Side-chain preferences of a nanobody against RecX

The surface that the nanobody covers on RecX, a regulatory protein from Bacteroidales, is mostly helical, with loops contributing a glutamate and an adjacent tyrosine and proline. All structures and binding effects described here are computed, not measured, and may be mistaken.

The target sequence, possibly a single domain of the protein, is: MEKKIRVEKAYERMARLCSRKECCTSDIRQRLSRMELSDKAMESIILKLKQEQYIDEERFIQSFINDKLRFNKWGRKKIEAALLQKQLPREMIDNSFSDYPEEALYSSLPDLLKKKWRSVKGNTPYEKKAKLVRYALSKGFSMREIDKCLNDLPLSERENET

The starting nanobody is: QVQLQESGGGLVQPGGSLRLSCAASGFTFRRYSMRWYRQAPGEEREFVAFITSRGDFTNYADSVKGRFTISRDNGKNTLYLQMNSLKPEDTAVYFCVAKNSLGVESWGQGTQVTVSS

Modelled complex:
Amino acid sequence: MEKKIRVEKAYERMARLCSRKECCTSDIRQRLSRMELSDKAMESIILKLKQEQYIDEERFIQSFINDKLRFNKWGRKKIEAALLQKQLPREMIDNSFSDYPEEALYSSLPDLLKKKWRSVKGNTPYEKKAKLVRYALSKGFSMREIDKCLNDLPLSERENET
Amino acid sequence: QVQLQESGGGLVQPGGSLRLSCAASGFTFRRYSMRWYRQAPGEEREFVAFITSRGDFTNYADSVKGRFTISRDNGKNTLYLQMNSLKPEDTAVYFCVAKNSLGVESWGQGTQVTVSS
């Protein structure tokens, strides 16, 4: 039988964490699983955190999208994959992304491409451009977004066409 | 009913500054992302600036980056646009736009900004 004090301390610790940053259910459950708590006590703590608005999955998704766009320079596809791994609903993720202007979702891409172009190696401009595209795809950007940025980006090397 | 009331527009000389405000009522302001759009005579409406509901992410049209700053005060249900280094090309009616998580947009009536010597 769990001690009432242990459950209260675990709740207070999670509530302080959620006051400092947005939290999702899966991350909180993982943290609680490392504390000596029964499954019943753990789920009751999670329920209370939701009831008190410490956990709000819509707030978490929006905060996560904003952080990844601003600080990690990820594209939508990579952000979506990470959110799905946290067991967040696809519909909720899609609704959150629909709030953003299309251009906001790739606003970091021109600078990323410009910086990467300086380090990419290739025997032809075509080969270098292909490597640049693969890089942008790995960051989670779509081909449509990449094409828009490449058409407008003044690269320092002249492309040779024959 | 969602209500948006812009103010702070007017006539200003090139290089000058203006601060636009948008007072919001009839909805839970803190849950809405907000935008500024503008429309010059004979032109299509043009995106100016975007801010998330919590204010932690912003985005700007290239034409205004570095000169305009979008901000919000969720305690006062008010959206702002600080416009610095104004140019004649910034002359337009400026609209406050609210968008909820379901994609429903609500538009204000606009405030006129005129940049002329």

Residues are numbered sequentially along each chain, without an antibody numbering scheme. Swaps are always in the binder, and each variant is compared with the parent sequence, the best design up to that point.

The first variant, Y32->R, replaces a CDR1 tyrosine that has no steady contact with the target. It ranks better and becomes the parent sequence. The arginine finds no steady partner either, and binder S53 loses its hydrogen bond to target Q62, so the contacts leave the gain unexplained.

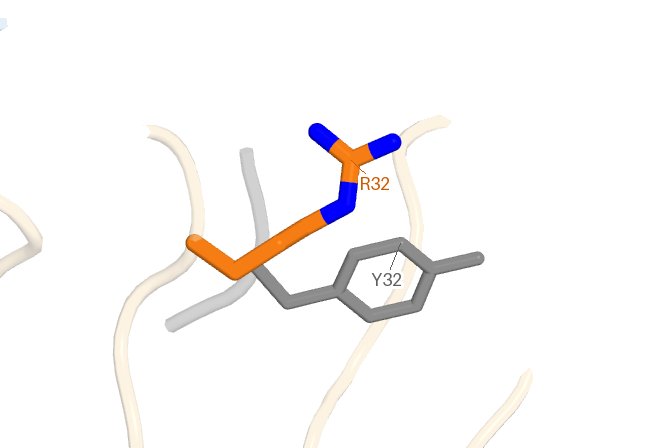
Y32->R, with no target residue near enough to draw; close-ups show old side chains in gray, new ones in orange and target residues in blue. Throughout, dashed lines are the polar contacts of just the one model drawn; the discussion ignores those that don't recur across predictions.

R31->I/S33->N/L102->Y spans two loops. In CDR1, R31 forms a salt bridge with target D56 but lies near the like-charged target R59, and S33 hydrogen-bonds to target D99; L102 in CDR3 has no steady contact. The variant scores far above the parent sequence and replaces it. In a shifted pose, I31 packs against target R59 and Q62, N33 bonds to target D99 and lies against Y100, and Y102 covers target E58 and M92. Binder R30, R32 and R54 gain salt bridges to target E22, E58 and D67, respectively, while contacts from binder F47 and D56 are lost. Added packing and better charge pairing probably help, though no single swap can be credited.

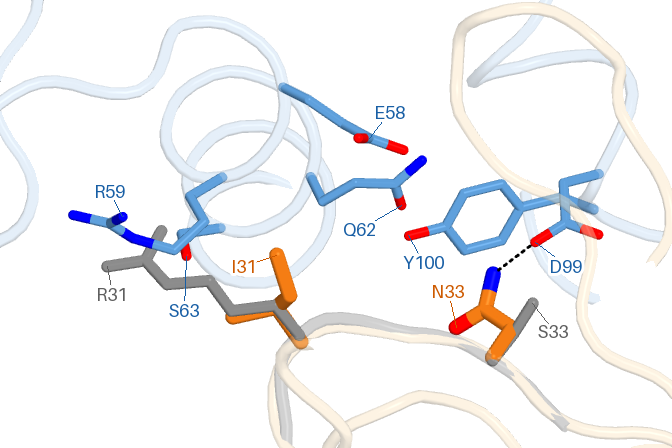
R31->I and S33->N near target R59, Q62, D99 and Y100, with the old binder laid onto the new pose.

I31->W/N33->G/Y102->K alters the same positions, which touch target R59 and Q62, D99 and Y100, and E58 and M92, respectively. It is predicted to diminish binding greatly. The pose moves: W31 retains target R59, but G33 and K102 only graze the surface, and the bond from binder R35 to the target D99 backbone disappears. Several supports seem to give way together.

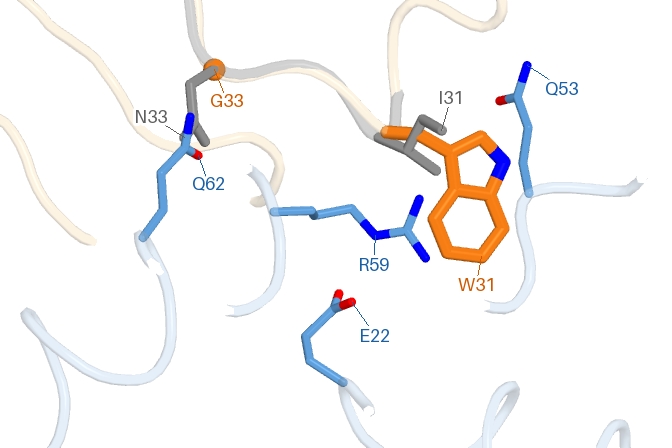
I31->W and N33->G near target E22, R59 and Q62, with the old binder laid onto the new pose.

I31->W alone enlarges the side chain resting on target R59 and Q62. This variant ranks far worse. The tryptophan instead hydrogen-bonds to target E22 and lies against E22 and S63, suggesting that the ring does not fit where isoleucine sits.

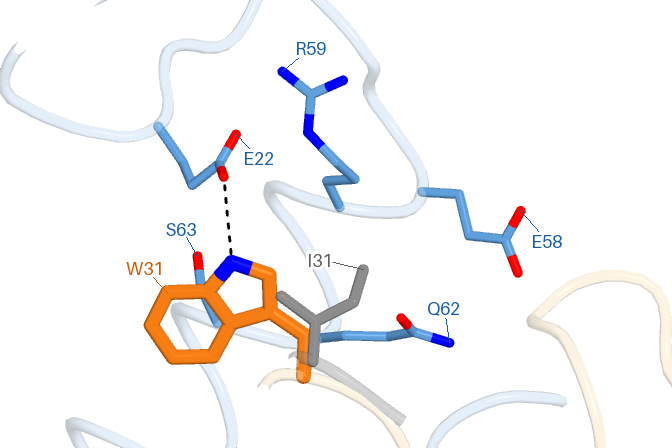
I31->W near target E22, R59, Q62 and S63.

In CDR2, F57->L removes a ring that lies on target E103, A104 and S107. The swap is predicted to be strongly deleterious. Leucine moves to target L69 and R70, and despite new contacts elsewhere, binder R30, I31 and N33 each lose one. A flat ring may be needed to hold this edge in place.

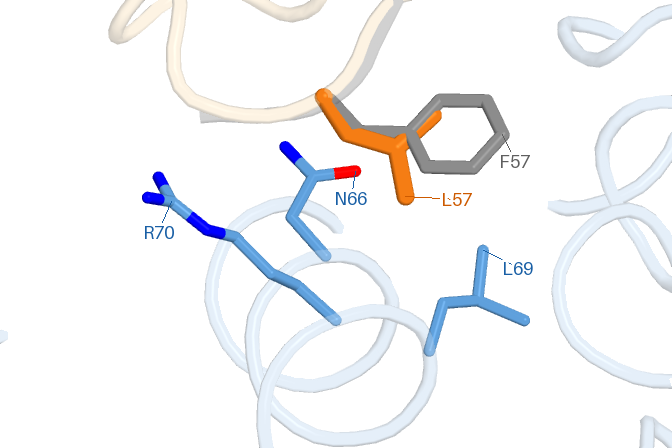
F57->L near target N66, L69 and R70, with the old binder laid onto the new pose.

T28->I/T52->N/Y102->L changes one residue in each CDR; these touch target R59, Y100, and E58 and M92, respectively. It scores far below the parent sequence. I28 has no steady partner, N52 bonds to target N66, and L102 makes a backbone hydrogen bond to target N95. The new bonds apparently cannot offset the lost packing.

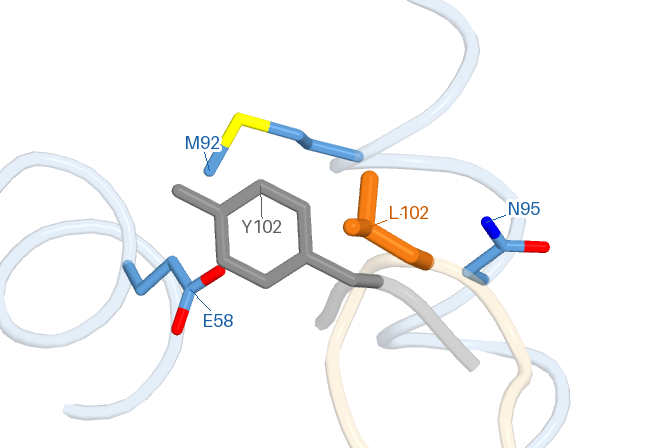
Y102->L near target E58, M92 and N95.

I31->N/N33->R/N100->L replaces the residues on target R59 and Q62 and on D99 and Y100, plus a CDR3 asparagine that brushes target E58. The result ranks far worse. No reliable pose emerges, so even the apparent charge match between R33 and target D99 cannot be assessed.

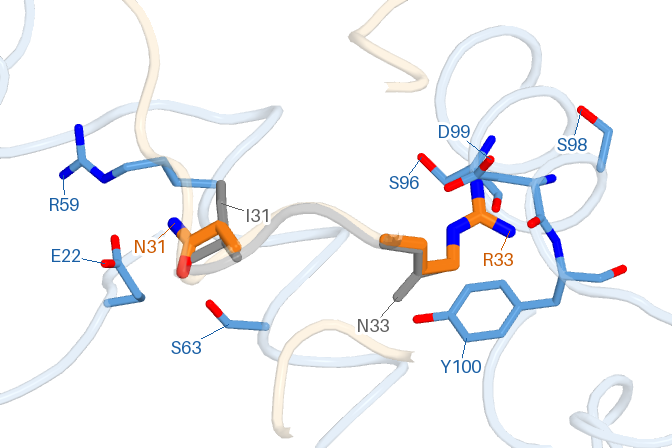
N33->R and I31->N near target R59, D99 and Y100, with the variant laid onto the earlier pose.

Y102->L by itself exchanges the ring on target E58 and M92 for the original leucine. A large drop in binding is predicted. Leucine only skims target N95, and neighboring binder S101 loses its packing with target M92. The broad ring probably both covers the methionine and steadies CDR3.

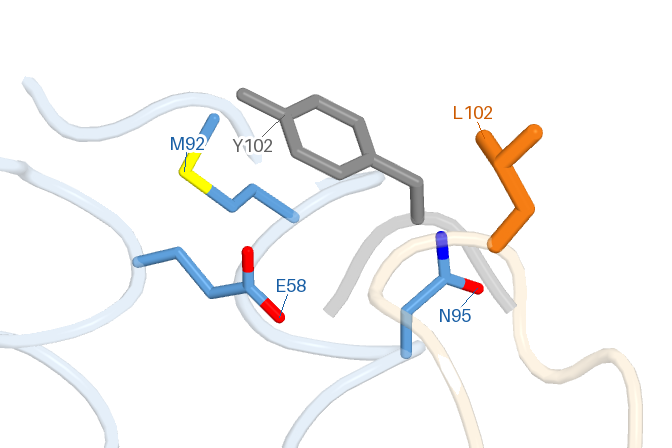
Y102->L near target E58, M92 and N95.

F57->Y adds a hydroxyl to the ring on target E103, A104 and S107. The swap is predicted to be neutral, and the parent sequence stays. Tyrosine keeps target A104 and S107, though not E103, consistent with the ring doing most of the work.

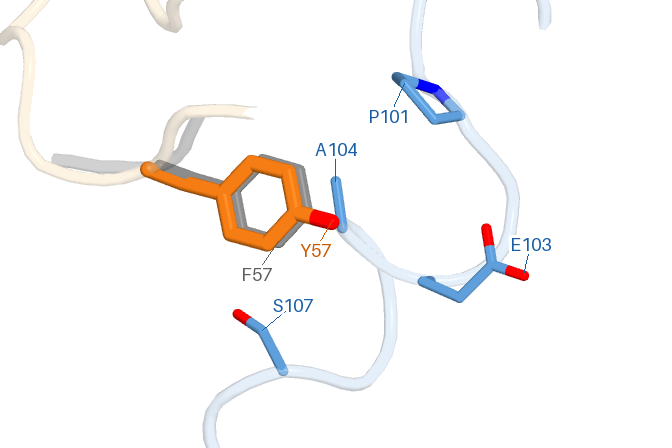
F57->Y near target E103, A104 and S107.

R30->H/R35->K/G103->S affects two CDR1 arginines and a CDR3 glycine that grazes target N95. R30 pairs with target E22, while R35 holds target D99 through packing, a salt bridge and a hydrogen bond to its backbone. The variant scores far below the parent sequence. Its placement is uncertain; weakened acid pairing is plausible, but the swaps cannot be separated.

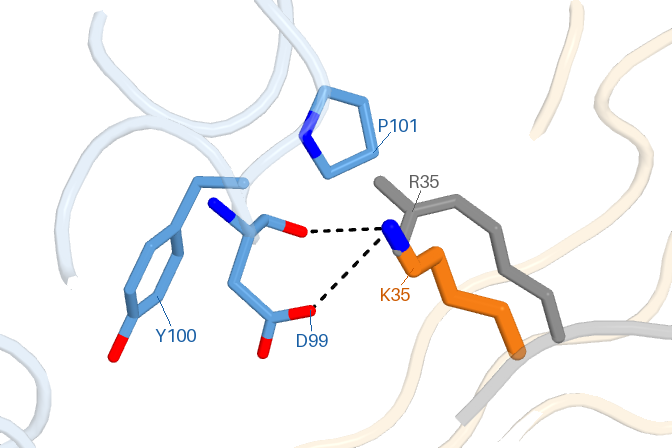
R35->K near target D99, Y100 and P101.

S101->R replaces a well-connected CDR3 serine, which hydrogen-bonds to target Q62 and S96, makes backbone bonds to E58 and N95, and packs against E58 and M92. It ranks far worse. Arginine keeps only a salt bridge to target E58, the pose shifts, and binder R30 and I31 lose their partners. The site appears too tight for a long side chain, even one of complementary charge.

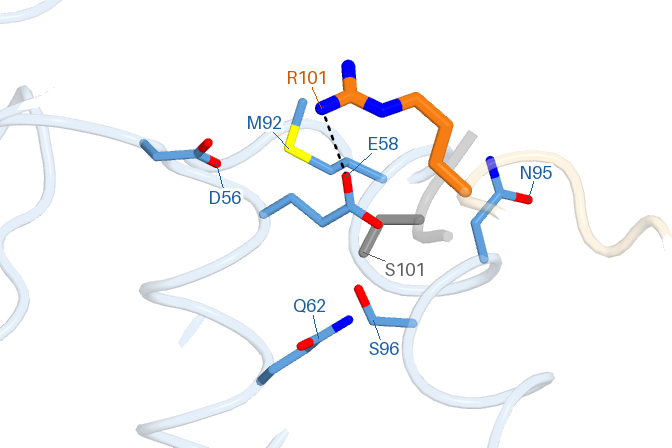
S101->R near target E58, Q62, M92, N95 and S96.

T28->S/F50->N/S101->D changes that serine again, along with the threonine on target R59 and the CDR2 ring on target Y100 and P101. The combination is predicted to be highly deleterious. It yields no dependable model of the complex. Losing the ring or placing an acid beside target E58 could each contribute.

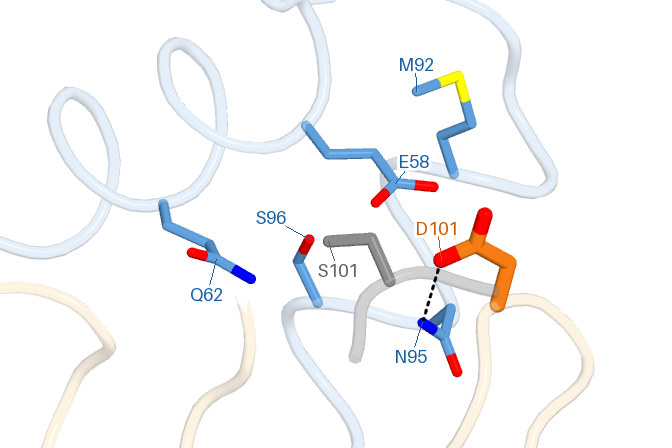
S101->D near target E58, Q62, N95 and S96.

N33->V puts a branched hydrocarbon in place of the amide that bonds to target D99 and touches Y100. Predicted binding diminishes sharply. The binder has no well-defined position, perhaps because valine cannot hydrogen-bond to the aspartate.

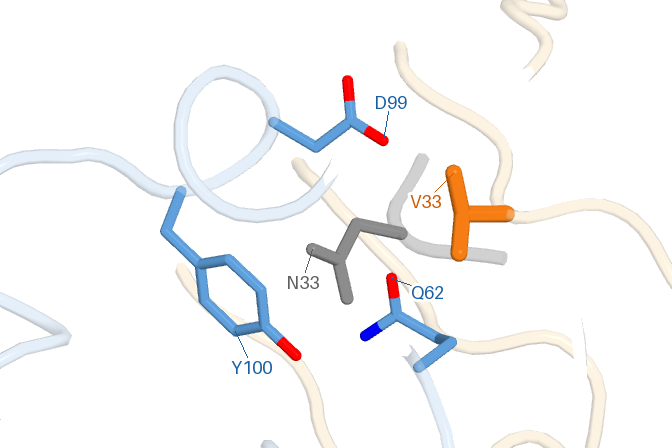
N33->V near target Q62, D99 and Y100.

R32->Y/N33->S/Y102->L restores three starting residues, replacing those that pair with target E58, bond to D99, and cover E58 and M92. It ranks far worse, and no trustworthy pose is found. Only I31 distinguishes this variant from the starting nanobody, so isoleucine alone seems unable to sustain the interface.

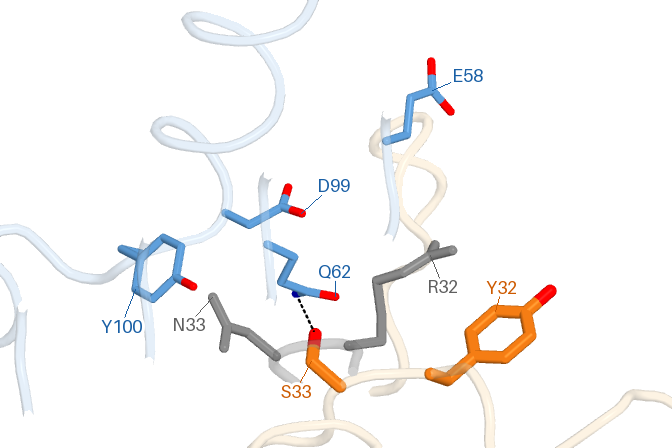
N33->S and R32->Y near target E58, Q62, D99 and Y100.

F57->W offers a larger ring to target E103, A104 and S107. It scores below the parent sequence. Tryptophan keeps all three contacts and adds target P101, but binder T52 leaves target Y100. The extra bulk may disturb the neighboring packing.

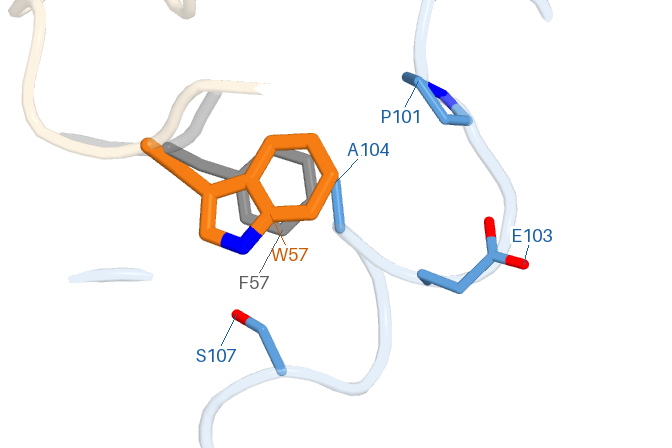
F57->W near target P101, E103, A104 and S107.

N33->F sets an aromatic ring where the amide meets target D99 and Y100. The swap is predicted to be very deleterious. No pose can be assigned with confidence; as with valine, the missing hydrogen bond may be responsible, here perhaps with crowding.

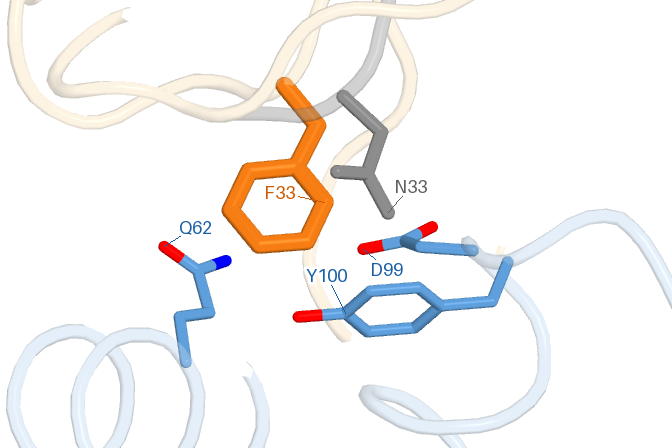
N33->F near target Q62, D99 and Y100.

S101->Y keeps a hydroxyl but enlarges the residue nestled among target E58, Q62, M92, N95 and S96. This variant ranks far worse. The model gives no settled complex, in keeping with a site that has room only for a small residue.

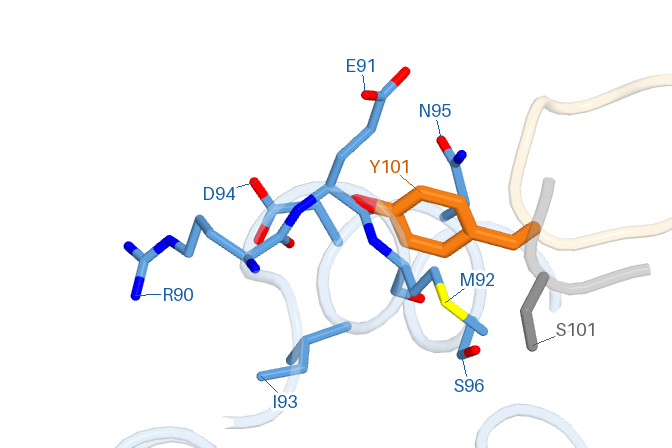
S101->Y near target E91, M92, N95 and S96, with the variant laid onto the earlier pose.

R54->Q removes a CDR2 charge that pairs with target D67; the arginine also lies against target F71 and the like-charged R70. The swap is predicted to boost binding and is carried forward. Glutamine packs against target R70 alone, so relief of repulsion probably outweighs the lost salt bridge.

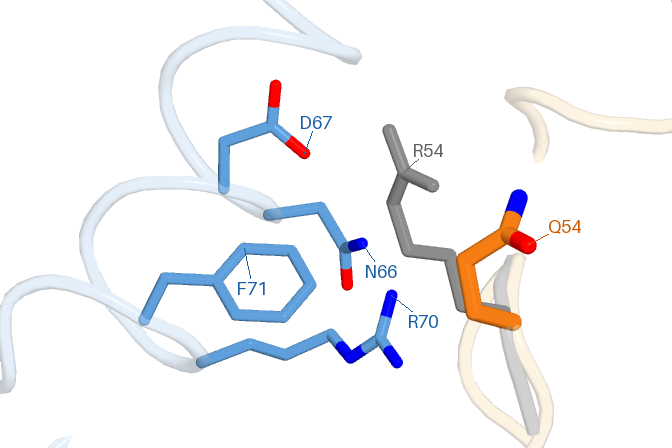
R54->Q near target N66, D67, R70 and F71.

The best design overall carries R31->I/Y32->R/S33->N/R54->Q/L102->Y and ranks far better than the starting nanobody, with a confidently modelled interface. Its sequence is: QVQLQESGGGLVQPGGSLRLSCAASGFTFRIRNMRWYRQAPGEEREFVAFITSQGDFTNYADSVKGRFTISRDNGKNTLYLQMNSLKPEDTAVYFCVAKNSYGVESWGQGTQVTVSS

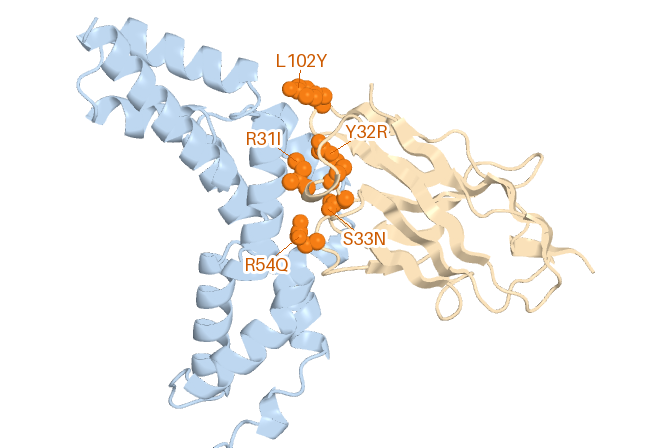
The final complex, with the target in pale blue, the binder in pale orange and side chains that differ from the start as orange spheres.

For this target, the predictions favor a small hydrogen-bonding serine at binder position 101, beside a tyrosine at 102 that covers target E58 and M92. They favor isoleucine at binder 31 against target R59 and Q62, asparagine at 33 for target D99, and phenylalanine or tyrosine at 57 on target A104 and S107. Binder arginines 30, 32 and 35 meet target E22, E58 and D99, and binder F50 covers target Y100 and P101, although these contacts are not tested individually. Near target R70, neutral glutamine is preferred to arginine at binder 54. The binder changes to avoid, according to the predictions, are bulk at 101, tryptophan at 31 or 57, hydrophobic residues at 33, and leucine in place of the rings at 57 and 102.